How can a small binder suit a surface where greasy side chains lie among charges of both signs? That is the problem posed by this site on a PH domain-containing protein from Saprolegniaceae. The design is a 68-residue minibinder that meets it with two helices and a loop.

Target sequence: MEGYLLVFDDPYSITKAANVRYLVLTEGTLSLYTPPPAKAHVRSISLSQRRLQLVAMPHLHLFRLTMDGDAHPLLCLASSKASMDLWCLHLRNWNRFCFHTPVACGADDAERDKLRNAWTTHLLCEEKSFVRDQLHRGLAPKPSFLQRLRSPAAWL

Starting design: SEEELDARIERAQRHLIRLIGIKRRLKAEGKMTPERRAELARQIEEGKRELERAWDEYDEAMGLRPRR

Modelled complex:
């Protein structure tokens, strides 16, 4: 699986700067690069070393990839729901898909413009107290199993 | 350099983020006036154009497809 996604500087907030990256999922590794032709390596994440957690917000085309342990979370914006769904499918099932011929998803140059526009649109949307509340709830670090057993009243 | 190109993009993004934060705060506090709205609208439009210029400069320097 390979293609462009927008990657945020802060994995817990979309009100921070973000960069277009070229992502490559192959052989149990997710790698981030600057756009071709330079294609400078930015980061690699081994998906086999730790338990993967993926939290998606489909209405915003956002997902966050978290590994238990030392890996830093990765917050990504896709240009469409279809693109986000395909990335989530391959990331959740990487052990089935990433050892085959890579599937291209948003790998053309036009995708960079779509992602930049999506970032600007999210930033400029003024009606979004509801959206901001959903983003905060969806992007917040998940409580531990023991913390989740606390009184339901704390969740209201 | 590539660092300078990235820094221009980051500054433009931070500037827009600040302007949108100011706009949202004034609206939430009921302090928006026609004069403030017009000034912020102009500043936001200028910020969008600067960000587009920073992206175009990055793309040109990196040998990517021009946006124009």

All structures and binding changes here are computed predictions, not observations. Each candidate is made from the running best, initially the starting design, and compared with it. Residues belong to the binder unless identified as the target's.

## Candidate 1

Problem: L16 (helix 1) grazes target W119 and L123, L51 (helix 2) rests on target W119, and R67 (loop) brushes target D113. Does L16W/L51P/R67N improve predicted binding?

Solution: No, it makes it far worse, and no reliable pose emerges. Proline may disrupt helix 2, though its effect is not isolated.

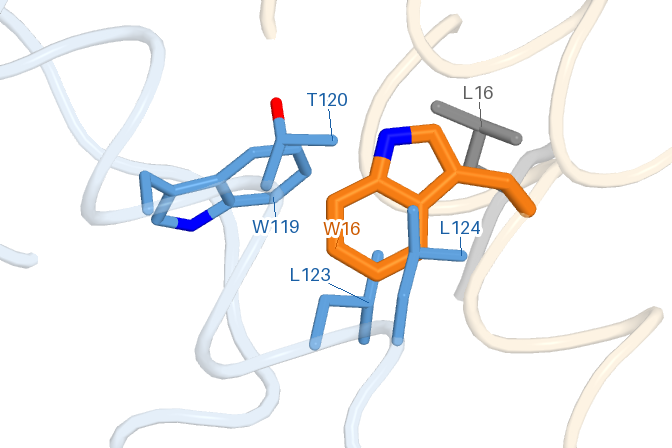
L16W overlaid on the earlier pose, with the old side chain gray, the new one orange, and target W119, T120, L123 and L124 blue. Only one of the repeated predictions is pictured each time, with dashes for its possible hydrogen bonds; the text goes by what most predictions agree on, which may be fewer bonds.

## Candidate 2

Problem: On helix 2, K48 lies against target L124, while D59 forms salt bridges with target R112 and R116, near target D113. K48T/D59E: keep or toss?

Solution: Toss; predicted binding worsens greatly, and the placement is uncertain. Glutamate preserves the charge, so its extra length or the shortening at position 48 may be responsible.

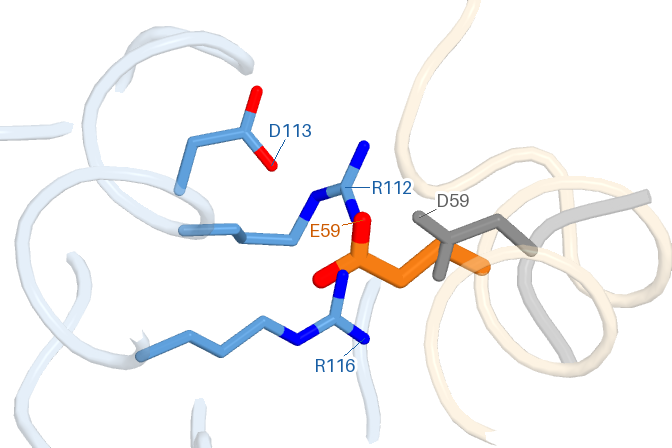
D59E overlaid on the earlier pose, with target R112, D113 and R116.

## Candidate 3

Problem: I17 (helix 1) nestles among target T15, K16, W119 and L123. L51 meets target W119, and D59 pairs with target arginines. Does I17M/L51A/D59N leave binding unchanged?

Solution: No, predicted binding falls sharply, with no dependable pose. Lost nonpolar bulk and lost charge could both contribute.

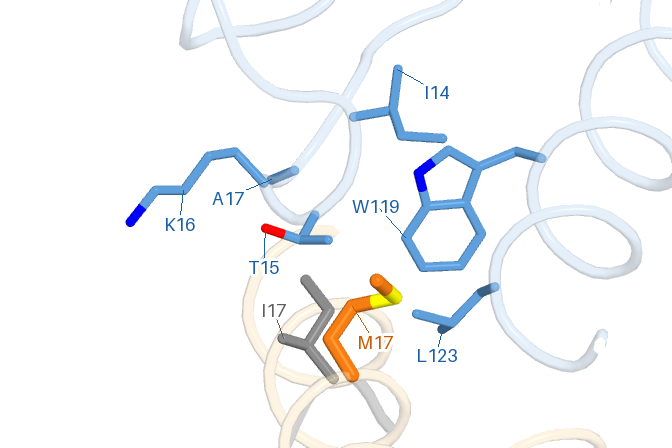
I17M overlaid on the earlier pose, with target T15, K16, W119 and L123.

## Candidate 4

Problem: Q13 (helix 1) touches target A17 and W119 and hydrogen-bonds to the backbone of target A18. L51 also touches target W119. Might Q13W/L51E make a weaker binder?

Solution: Yes, far weaker in the prediction, which settles on no clear pose. Tryptophan may crowd the target backbone, and glutamate probably suits an aromatic surface poorly.

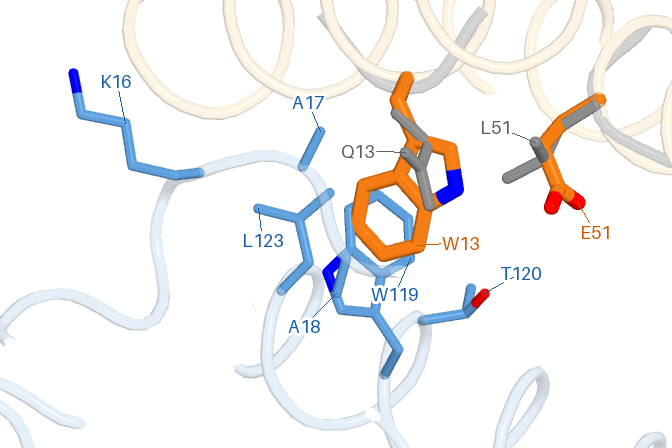
Q13W/L51E overlaid on the earlier pose, with target A17, A18 and W119.

## Candidate 5

Problem: I20 (helix 1) leans on target L123 and L124, and D59 bridges target R112 and R116. Is I20N/D59Q affinity-enhancing, affinity-reducing or neutral?

Solution: Strongly affinity-reducing, as modelled, with the contacts unresolved. Neutral, polar amides likely replace neither greasy packing nor salt bridges.

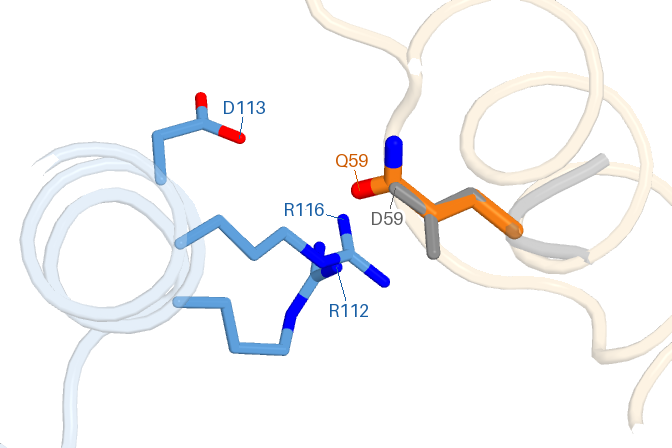
D59Q overlaid on the earlier pose, with target R112, D113 and R116.

## Candidate 6

Problem: Q13 bonds to the backbone of target A18, and L16 skims target W119 and L123. Quick check on Q13A/L16F: gain, loss or wash?

Solution: A predicted loss, without a trustworthy pose. Alanine cannot make glutamine's hydrogen bond, which may matter, as may phenylalanine's bulk.

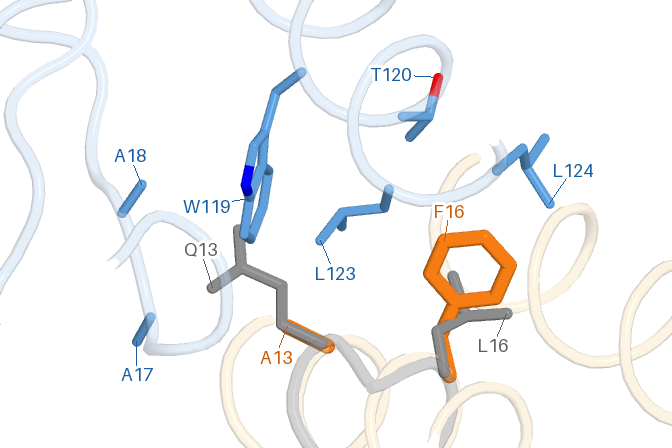
Q13A/L16F with target A17, A18, W119 and L123.

## Candidate 7

Problem: Q13 bonds to target A18, I20 covers target L123 and L124, and D59 pairs with target R112 and R116. Does Q13M/I20V/D59K improve binding?

Solution: No, computed binding is much worse, and the docking is unclear. Lysine facing arginines suggests repulsion, but the other changes may share the blame.

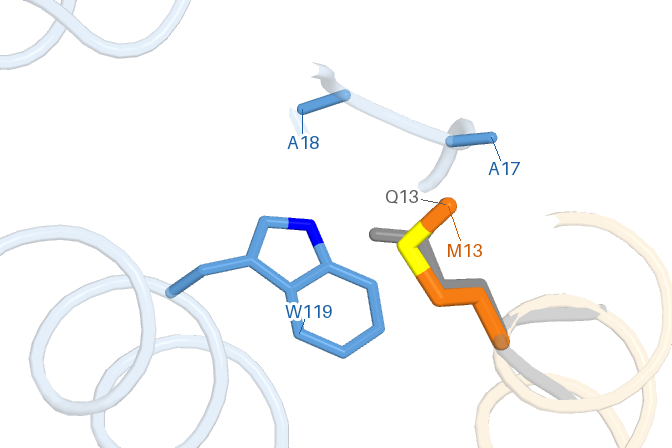
Q13M overlaid on the earlier pose, with target A17, A18 and W119.

## Candidate 8

Problem: W55 (helix 2) lies against target R116, and R67 just reaches target D113. W55L/R67P: keep or toss?

Solution: Toss; modelled binding drops steeply, leaving no firm pose. Leucine may be a poor substitute for a broad ring against arginine, and proline may constrain the loop.

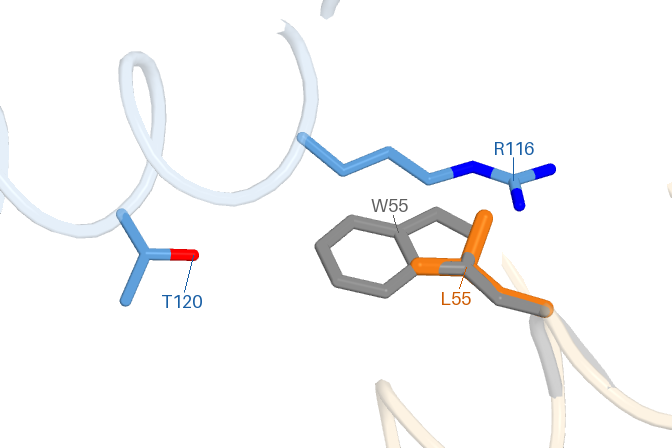
W55L overlaid on the earlier pose, with target R116 and T120.

## Candidate 9

Problem: E10 (helix 1) sits near the like charge of target D9, and I44 (helix 2) grazes target L124. Does E10M/I44L leave binding unchanged?

Solution: No, predicted binding goes down, and the pose is uncertain. Removing a repulsion ought to help, so the contacts do not explain this.

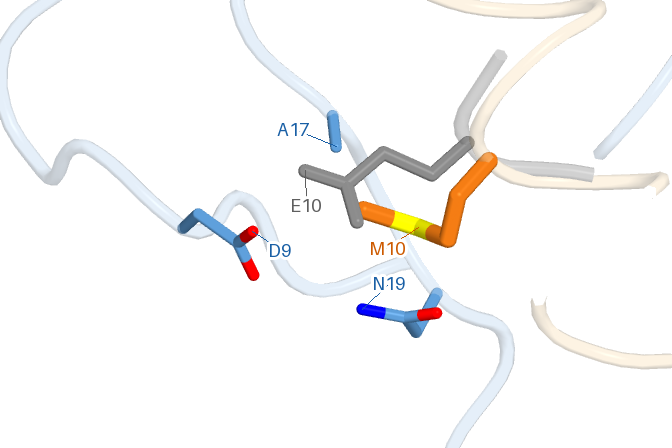
E10M with target D9, A17 and N19.

## Candidate 10

Problem: On helix 1, I20 contacts target L123 and L124, and K23 forms a salt bridge with target E126. Could I20Y/K23R weaken the binder?

Solution: Yes, it is predicted to be much weaker, and cannot be placed reliably. Arginine retains the charge, making tyrosine's size the likelier cause.

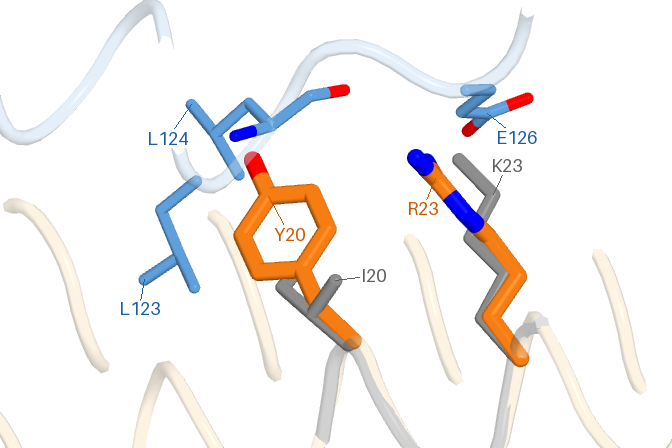
I20Y/K23R overlaid on the earlier pose, with target L123, L124 and E126.

## Candidate 11

Problem: I17 sits among target T15, K16, W119 and L123, while R65 (loop) pairs with target D113. Does I17W/R65K enhance affinity, reduce it or neither?

Solution: It reduces computed affinity, and the new contacts are undetermined. Tryptophan may overfill isoleucine's space, though lysine could also pair less well.

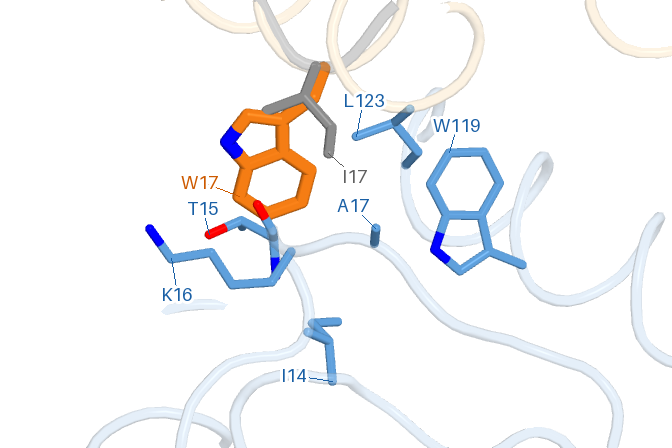
I17W overlaid on the earlier pose, with target T15, K16, W119 and L123.

## Candidate 12

Problem: E2 (helix 1) brushes target T34, and Q13 reaches the backbone of target A18. E2K/Q13N: gain, loss or wash?

Solution: A large predicted loss, with no settled pose. Asparagine may be too short for the hydrogen bond, although the charge reversal cannot be excluded.

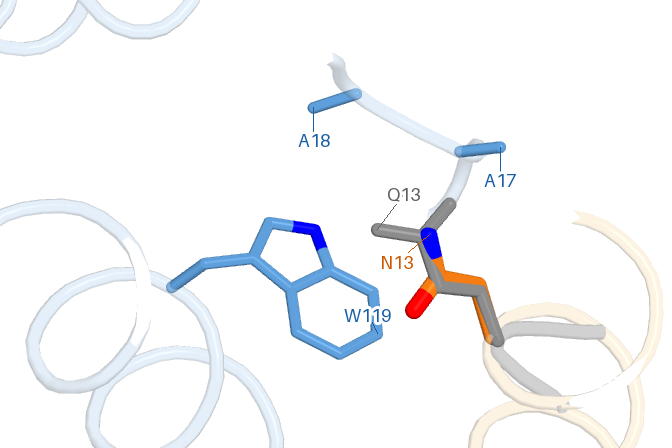
Q13N overlaid on the earlier pose, with target A17, A18 and W119.

## Candidate 13

Problem: E10 neighbors target D9, and Q13 engages target A17, A18 and W119. Does E10Y/Q13E improve binding?

Solution: No, expected binding is far worse, and the arrangement is doubtful. Glutamate has glutamine's shape but adds charge and lacks its hydrogen-bond donor, a plausible cost alongside any from tyrosine.

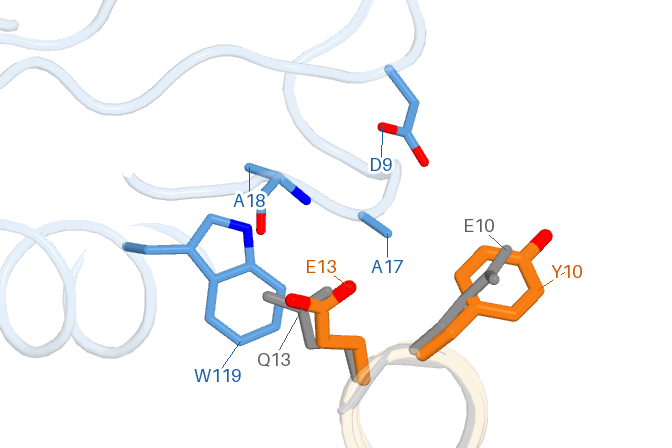
E10Y/Q13E overlaid on the earlier pose, with target D9, A17, A18 and W119.

## Candidate 14

Problem: I44 lightly touches target L124, and D59 bridges target R112 and R116. I44M/D59Q: keep or toss?

Solution: Toss; predicted binding worsens greatly, with no convincing pose. Since I44 is peripheral, losing the charge at position 59 is the likelier reason.

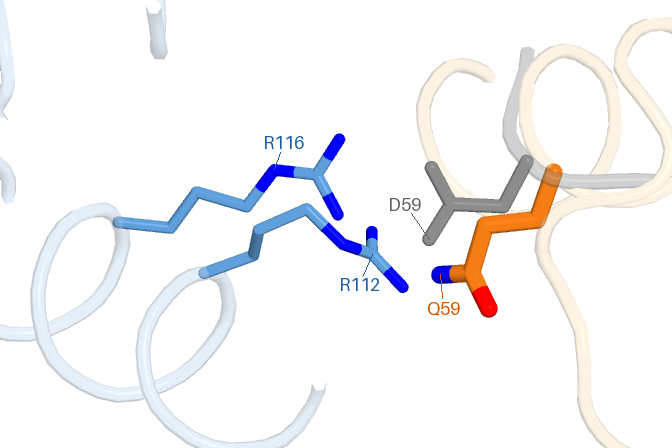
D59Q overlaid on the earlier pose, with target R112 and R116.

## Candidate 15

Problem: E10 lies near target D9, and Y58 (helix 2) skims target T34, P35 and R116. Does E10K/Y58Q leave binding unchanged?

Solution: No, predicted binding goes up, and both changes enter the running best. K10 forms a salt bridge with target D9 and a hydrogen bond with target N19. Q58 hydrogen-bonds to target R116, and R67 settles against target D113. Turning repulsion into attraction probably helps, something methionine and tyrosine at position 10 cannot do, but Q58 may share the credit.

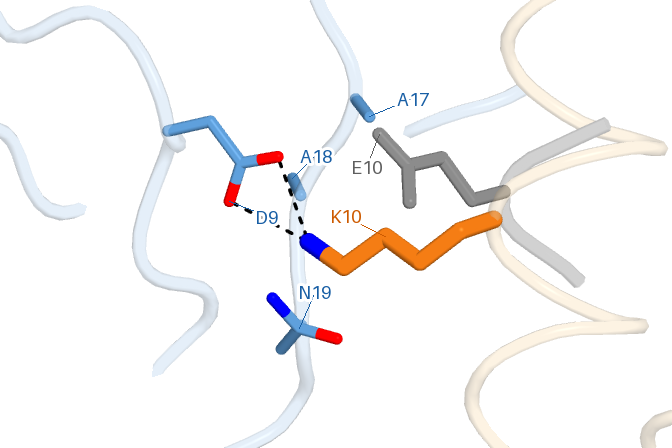
E10K with target D9, A17, A18 and N19.

## Candidate 16

Problem: On helix 1, D6 grazes target N19, and I20 rests on target L123 and L124. Might D6E/I20M make a weaker binder?

Solution: Not weaker; predicted to be stronger, in fact, so both changes carry forward. E6 forms a salt bridge with target R21. M20 retains both leucine contacts and adds target E126, while R67 loses its packing against target D113. Longer reach at either position may explain the gain.

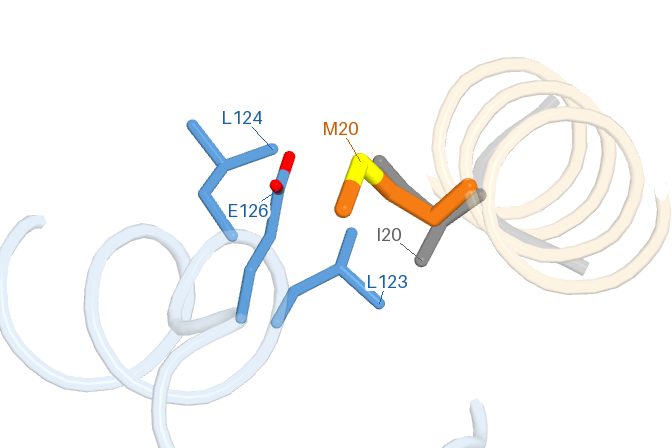
I20M with target L123, L124 and E126.

## Candidate 17

Problem: M20 contacts target L123, L124 and E126. On helix 2, E60 has no lasting target contact and M62 lies against target P35. Is M20V/E60A/M62Y affinity-enhancing, affinity-reducing or neutral?

Solution: Affinity-enhancing, as modelled, and it becomes the running best. Y62 spreads over target T34 and P35, V20 keeps only target L123, and A60 still has no steady partner. R24 regains a hydrogen bond to the backbone of target C125. The ring's wider packing may drive the gain, though no change is isolated. Valine's presence here suggests that candidate 7 suffers mainly from its other changes.

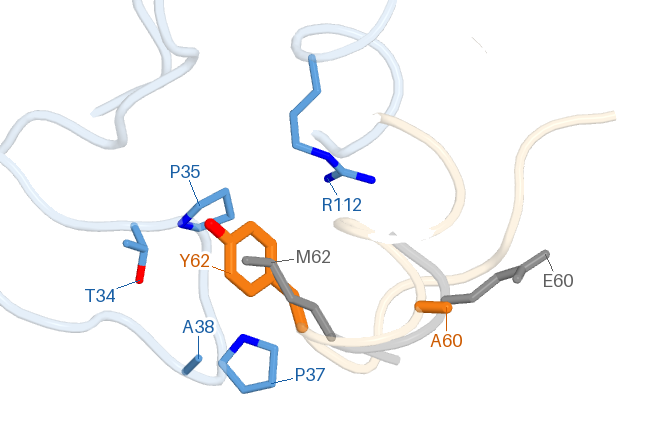
E60A/M62Y with target T34, P35, P37, A38 and R112.

## What does this target want?

The overall best is candidate 17, which carries D6E/E10K/I20V/Y58Q/E60A/M62Y. Its predicted binding is far better than the starting design's, and its interface is modelled with confidence.

Final design: SEEELEARIKRAQRHLIRLVGIKRRLKAEGKMTPERRAELARQIEEGKRELERAWDEQDAAYGLRPRR

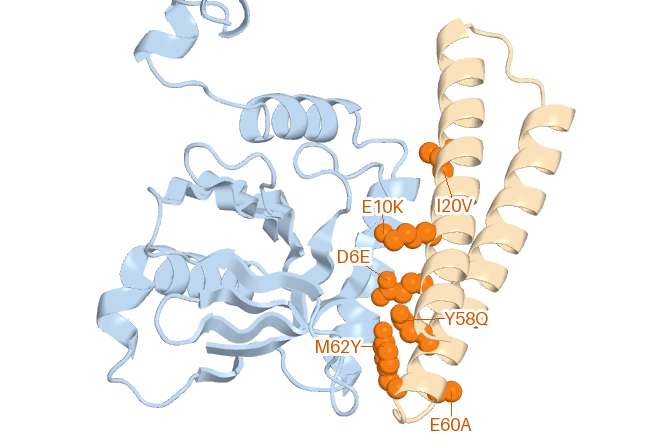
The whole final complex, with the target pale blue, the binder pale orange and side chains that differ from the start as orange spheres.

The predictions favor a nonpolar center of moderately sized side chains: I17, V20 and L51 over the patch formed by target W119 and L123. Around it, K48 lies along target T120 and L124, aromatic W55 meets target R116, and Y62 and L64 cover the target loop at P35.

They also favor complementary charges around that center: E6 for target R21, K10 for target D9, K23 and K27 for target E126, and D59 for target R112 and R116. Q13 and R24 supply hydrogen bonds to the target backbone, and Q58 to target R116.

The predictions argue against replacing Q13 or D59, putting large rings at positions 16, 17 or 20, shrinking W55, or giving position 51 a tiny, charged or helix-breaking residue. Because every candidate combines changes, these preferences for single positions remain inferences.